The binder covers a stretch of β-strand on a fungal cytoplasmic protein, along with a nearby helix and two aromatic loop residues. Lysines and arginines are scattered across this surface.

Target sequence: MSSAPVPEYNPQHEENHQILGSERNPITNATLTIRIIKSFEFRTQKSMVLKGINLELITVNELMNLVREEVKKQSGYKPYRTLVLDTMKLYTVAHGHKTTNLIINLDHDEWILDPTKTLKEIGAQNETEISFFNRESYDKFKANPEIKWD

Starting minibinder, 91 residues: EAAFDPENYILNVDVFYDDELGRYLVTIQIRDKETGRIVWEKERYTSNINGVIYIPAPPGGQESRSFRQEDVLVTISYDPEKEEFIITLRR

At the outset, binder D14 pairs with target K38, binder D18 and E20 with target K78, and binder F67 rests against target F42 and W149. All structures and outcomes here are computed, and none has been measured. A mutant is carried forward only if it improves on the best design so far.

## Mutant 1

In silico, I10→F + E34→K should raise affinity for the target. I10 only grazes target R43 and L102, whereas F10 lies against R43 and W149, both good partners for an aromatic ring. Binder position 34 stays marginal. F10 seems the likelier contributor, although the substitutions come together and the pose shifts. Both are kept.

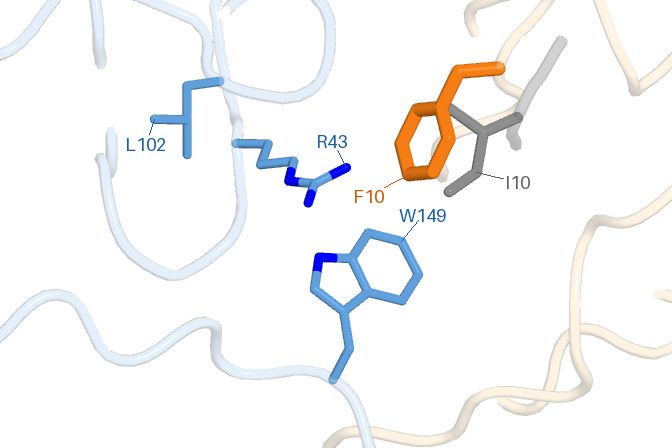
I10→F beside target R43, L102 and W149, with the old side chain gray, the new one orange and target residues blue. These views use one predicted model apiece and draw its polar contacts as dashes; the text follows the consensus of the predictions, so the two can differ.

## Mutant 2

The I38→E mutant is predicted to bind far better. In this binder loop, isoleucine hardly reaches the target. Glutamate settles against target K46 and S47 and hydrogen-bonds to both the backbone and side chain of S47. These bonds apparently outweigh a lost salt bridge between binder E43 and target K46. E38 is kept.

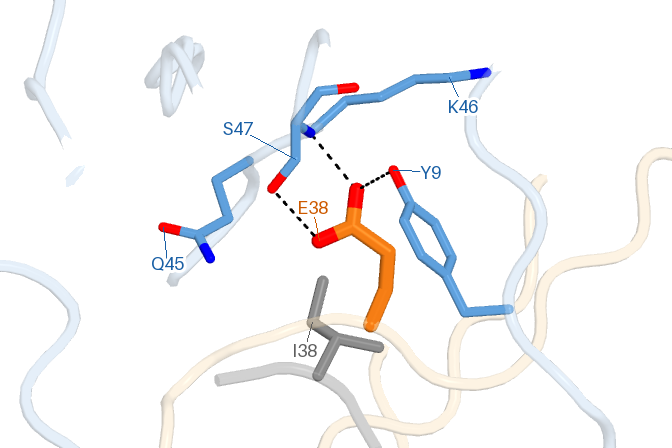
I38→E beside target Y9, Q45, K46 and S47.

## Mutant 3

When F10→I is introduced into the best design so far, modelled binding declines sharply. The ring's contact with target R43 disappears, isoleucine finds no lasting partner, and the binder shifts. This reversal isolates position 10 and suggests that the broad aromatic face helps seat the first strand. F10 stays.

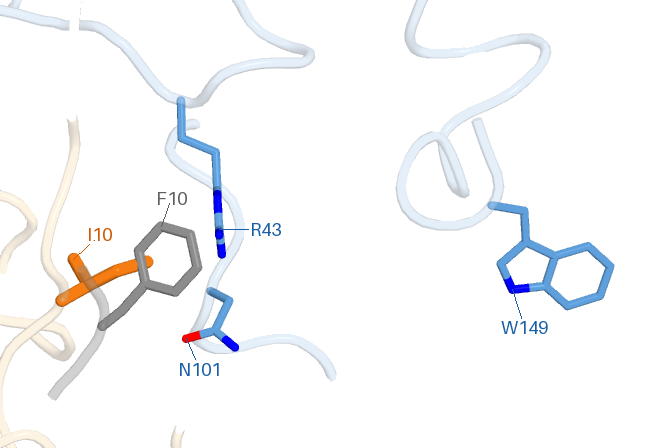
F10→I beside target R43, N101 and W149.

## Mutant 4

Per the model, F67→W probably leaves recognition of the target intact. Phenylalanine touches target F42 and W149, but tryptophan keeps only F42. As the pose adjusts, binder N12 and D14 gain hydrogen bonds, perhaps in compensation. The larger ring is not adopted.

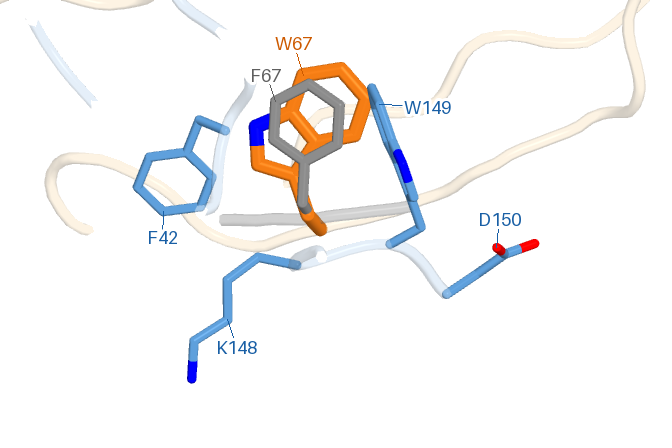
F67→W beside target F42, K148, W149 and D150.

## Mutant 5

The set Y9→I + K33→R + E41→K is predicted to underperform the best design so far by a wide margin. No reliable pose emerges. Binder Y9 and K33 have no stable target contacts to lose, while E41 forms a salt bridge with target K46. Reversing that charge is a plausible cause, though it is not tested alone.

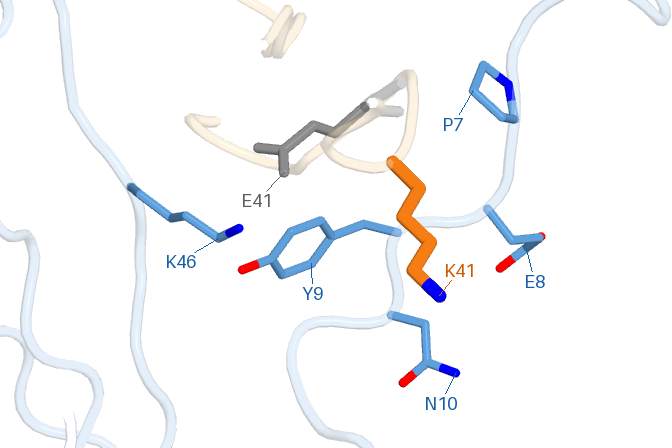
E41→K laid onto the earlier design's pose, beside target P7, E8, Y9, N10 and K46.

## Mutant 6

Relative to the best design so far, V13→A + L21→E + F67→L gives a better predicted binder. Position 13 remains out of contact, E21 just reaches target K78, and L67 keeps the packing against target F42 and W149. The pose shifts, and binder N12 gains a hydrogen bond to the target F42 backbone while some other contacts go. No single change clearly explains the gain. All three are kept.

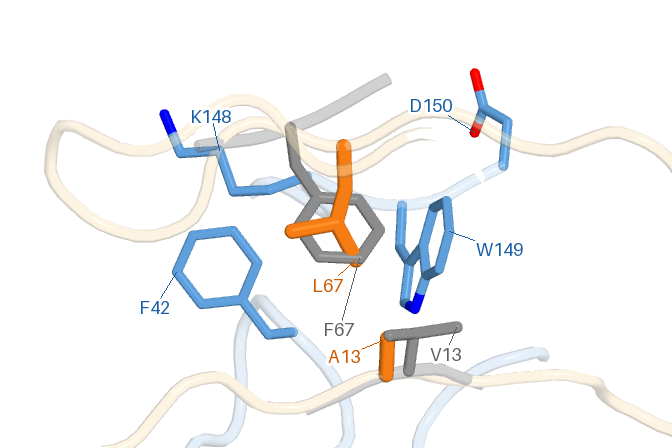
F67→L and V13→A with target F42, K148, W149 and D150.

## Mutant 7

In silico, E38→V should greatly lower affinity. Valine's side chain cannot hydrogen-bond to target S47, and it gives up the packing on K46 and S47 for a faint touch of Q45. It resembles the original isoleucine, suggesting that this site favors a polar group over a branched hydrocarbon.

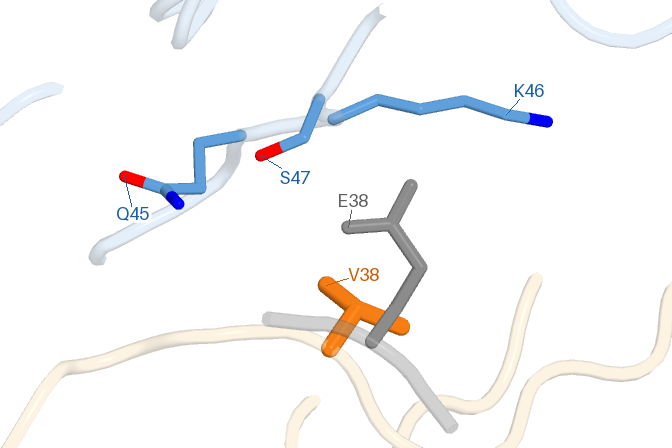
E38→V beside target Q45, K46 and S47.

## Mutant 8

The D14→E + E38→F + E41→D mutant is expected to bind far worse, and it cannot be placed on the target with confidence. Two substitutions keep their charge but alter the reach toward target K38 and K46. The third removes the carboxylate that bonds to target S47. Given mutant 7, that loss may be enough, but the effects are not separated.

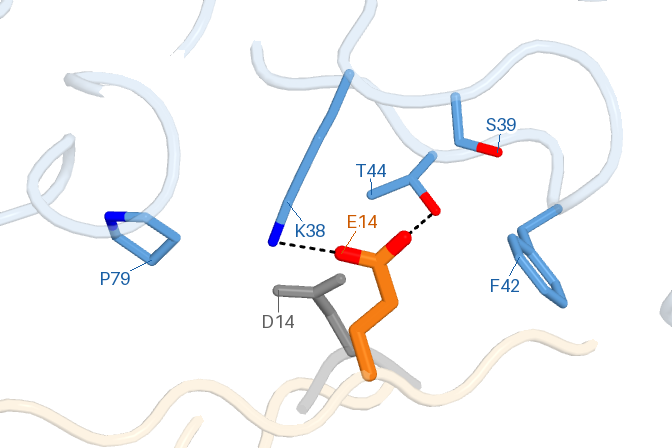
D14→E beside target K38, S39, F42, T44 and P79.

## Mutant 9

When D18→N + E63→D + R65→A is introduced, computed binding drops steeply. Neutral N18 loses the salt bridge to target K78. A65 removes a positive charge near target R43, but also gives up arginine's packing on W149 and D150. Binder position 63 makes no steady contact either way. The pose moves, and either loss could be responsible.

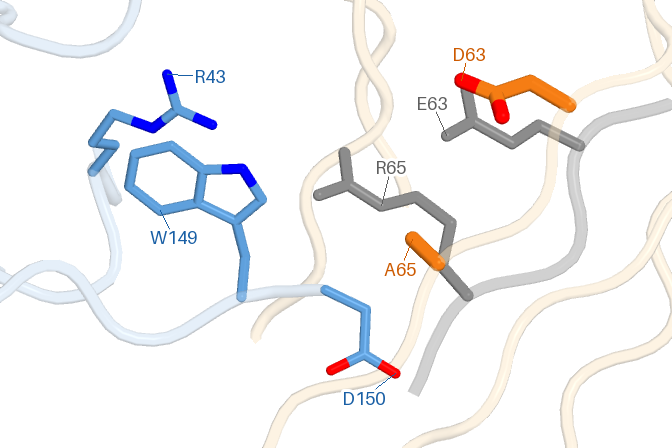
R65→A and E63→D with target R43, W149 and D150.

## Mutant 10

Per the model, D14→E + E38→D probably impairs recognition severely. E14 retains the salt bridge to target K38 and the packing on T44. D38, one methylene shorter than glutamate, loses target K46 and S47. Both charges are conserved, so reach at position 38 is the likelier problem, although E14 may contribute.

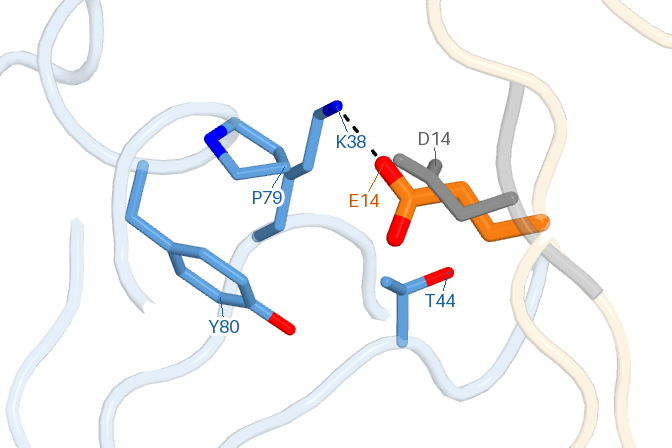
D14→E beside target K38, T44, P79 and Y80.

## Mutant 11

The pair D14→P + E20→Y underperforms the best design so far in the prediction. Proline still touches target T44 but cannot pair with K38, and tyrosine gives up the salt bridge to target K78. A new hydrogen bond from binder Y45 to that lysine apparently does not make up for the missing acids.

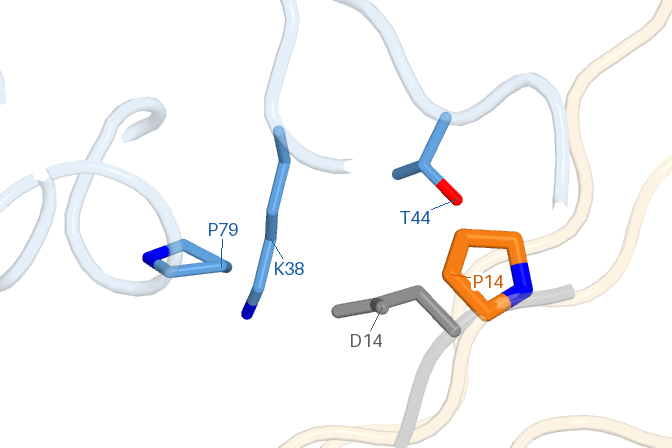
D14→P beside target K38, T44 and P79.

## Mutant 12

Compared with the best design so far, E21→D + E41→K makes a much poorer predicted binder. D21 gains a salt bridge to target K78, but K41 puts a positive charge next to target K46, where glutamate supplies a complementary one. Repulsion there would fit both this result and mutant 5, though neither isolates it.

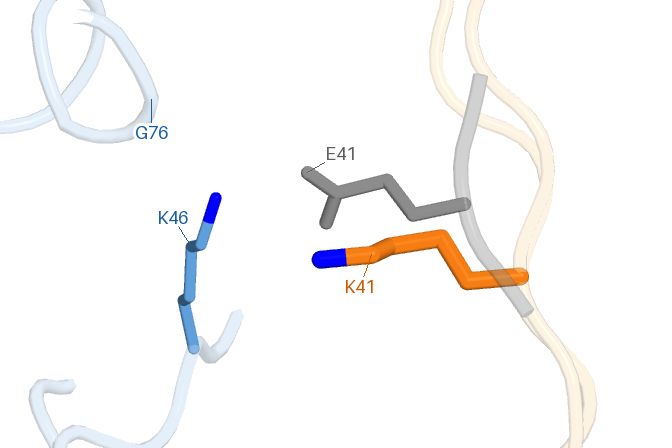
E41→K beside target K46 and G76.

## Mutant 13

In silico, E38→A + E70→R should lower affinity substantially. Alanine loses the contacts with target K46 and S47, and nearby binder G36 loses its backbone hydrogen bonds to target R35 and Q45. Position 70 has no lasting target contact before or after, which again points toward the loss of E38.

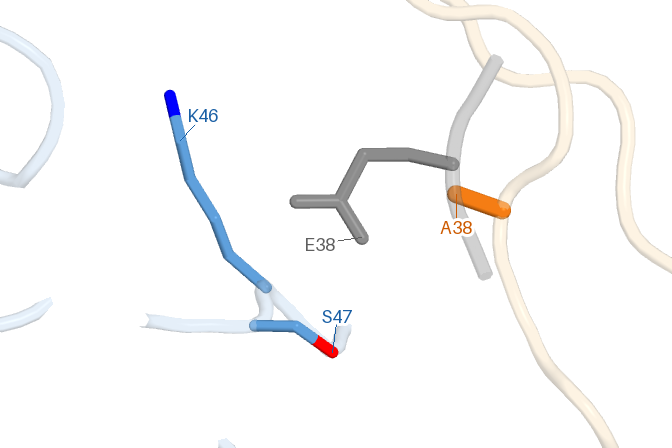
E38→A beside target K46 and S47.

## Mutant 14

The Q69→M mutant is predicted to bind about as well as the best design so far. Both side chains lie against target F42. They are similar in length, and the contact does not seem to need the amide. Q69 stays.

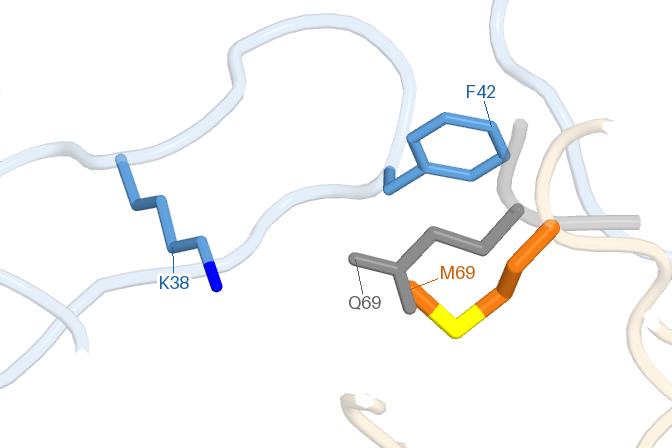
Q69→M beside target K38 and F42.

## Mutant 15

When E43→M + R65→M + L67→I is introduced, modelled binding holds steady. M43 gains packing on target G76 and P79. M65 keeps target W149 and removes the like charge near R43, but loses D150. I67 also keeps target W149 while losing F42. The gains and losses may cancel, and the set is not adopted.

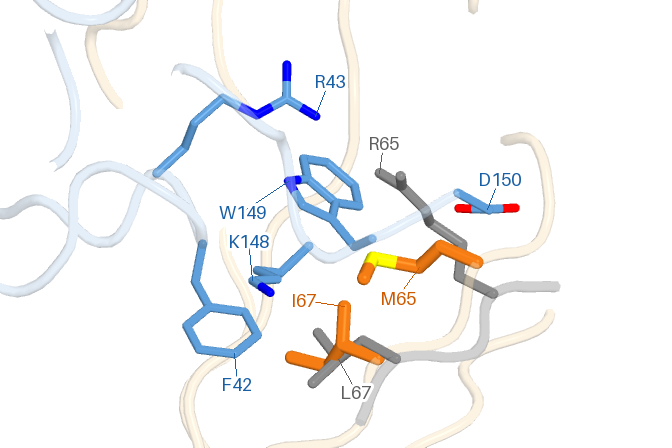
L67→I and R65→M with target F42, R43, K148, W149 and D150.

## Mutant 16

Per the model, K34→W probably leaves recognition unchanged. Lysine and tryptophan each only skim target V93, so this loop position seems too peripheral for the change in size and charge to matter. K34 stays.

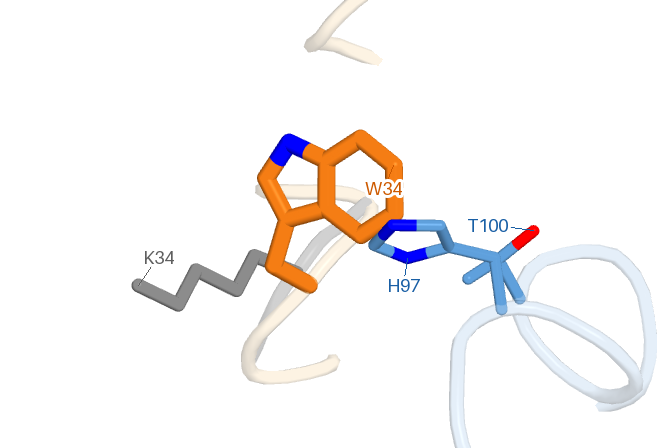
K34→W beside target H97 and T100.

## Mutant 17

The substitution R31→P is predicted to fall far short of the best design so far. Arginine hydrogen-bonds to the backbone of target R43 and lies along Q45, while the proline mutant yields no dependable pose. Proline lacks both that reach and a backbone NH, so it may also distort the binder's second strand.

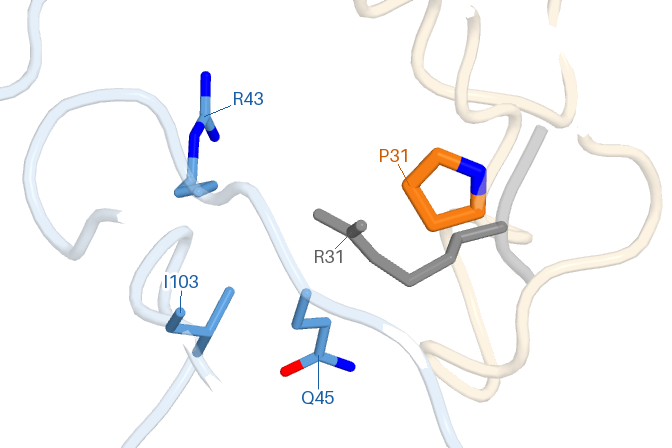
R31→P laid onto the earlier design's pose, beside target R43, Q45 and I103.

## Mutant 18

Relative to the best design so far, L11→F + R37→I + Y45→R gives a poorer predicted binder. F11 gains a backbone hydrogen bond to target W149, and R45 loses a faint contact with target K78. I37 touches target R35 but gives up arginine's packing on T33 and salt bridge with E129. That lost charge pair is a reasonable, unproven explanation.

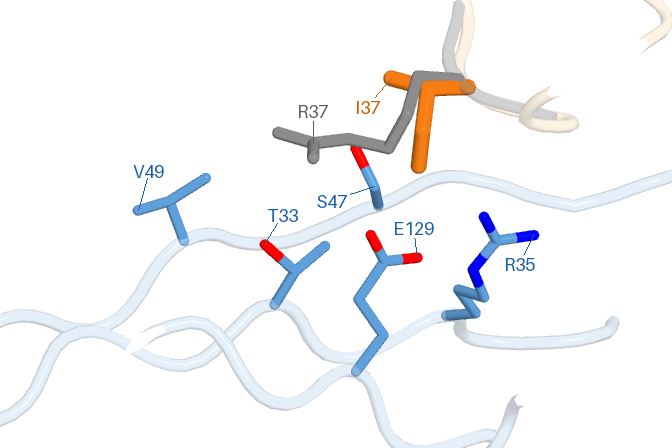
R37→I beside target T33, R35, S47, V49 and E129.

## Final design

Mutant 6 is the best design overall and is predicted to bind far better than the start. It carries I10→F + V13→A + L21→E + E34→K + I38→E + F67→L.

Final sequence: EAAFDPENYFLNADVFYDDEEGRYLVTIQIRDKKTGREVWEKERYTSNINGVIYIPAPPGGQESRSLRQEDVLVTISYDPEKEEFIITLRR

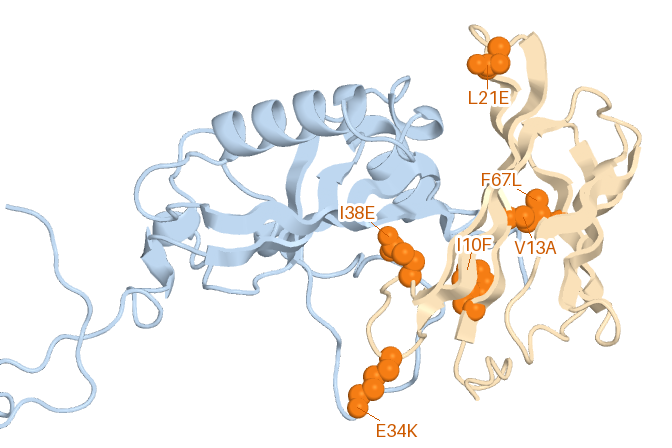
The final complex, with the target pale blue, the binder pale orange and side chains that differ from the start as orange spheres.

## What this target wants

The predictions most clearly favor two binder residues, each tested alone: glutamate at 38, long enough to hydrogen-bond with target S47, and phenylalanine at 10, against target R43 and W149. They also favor complementary charges, with binder D14 facing target K38, binder D18 and E20 facing target K78, binder E41 facing target K46, and binder R37 facing target E129. Support for these pairs is less direct because it comes from combined substitutions.

Around target F42 and W149, several side chains large enough to pack appear acceptable: arginine or methionine at binder position 65, an aromatic or branched hydrophobic residue at 67, and glutamine or methionine at 69. The predictions argue against shorter or hydrophobic residues at binder position 38, isoleucine at 10 and proline at 31, and more tentatively against lysine at 41, alanine at 65 and removing the acids that meet the target's lysines.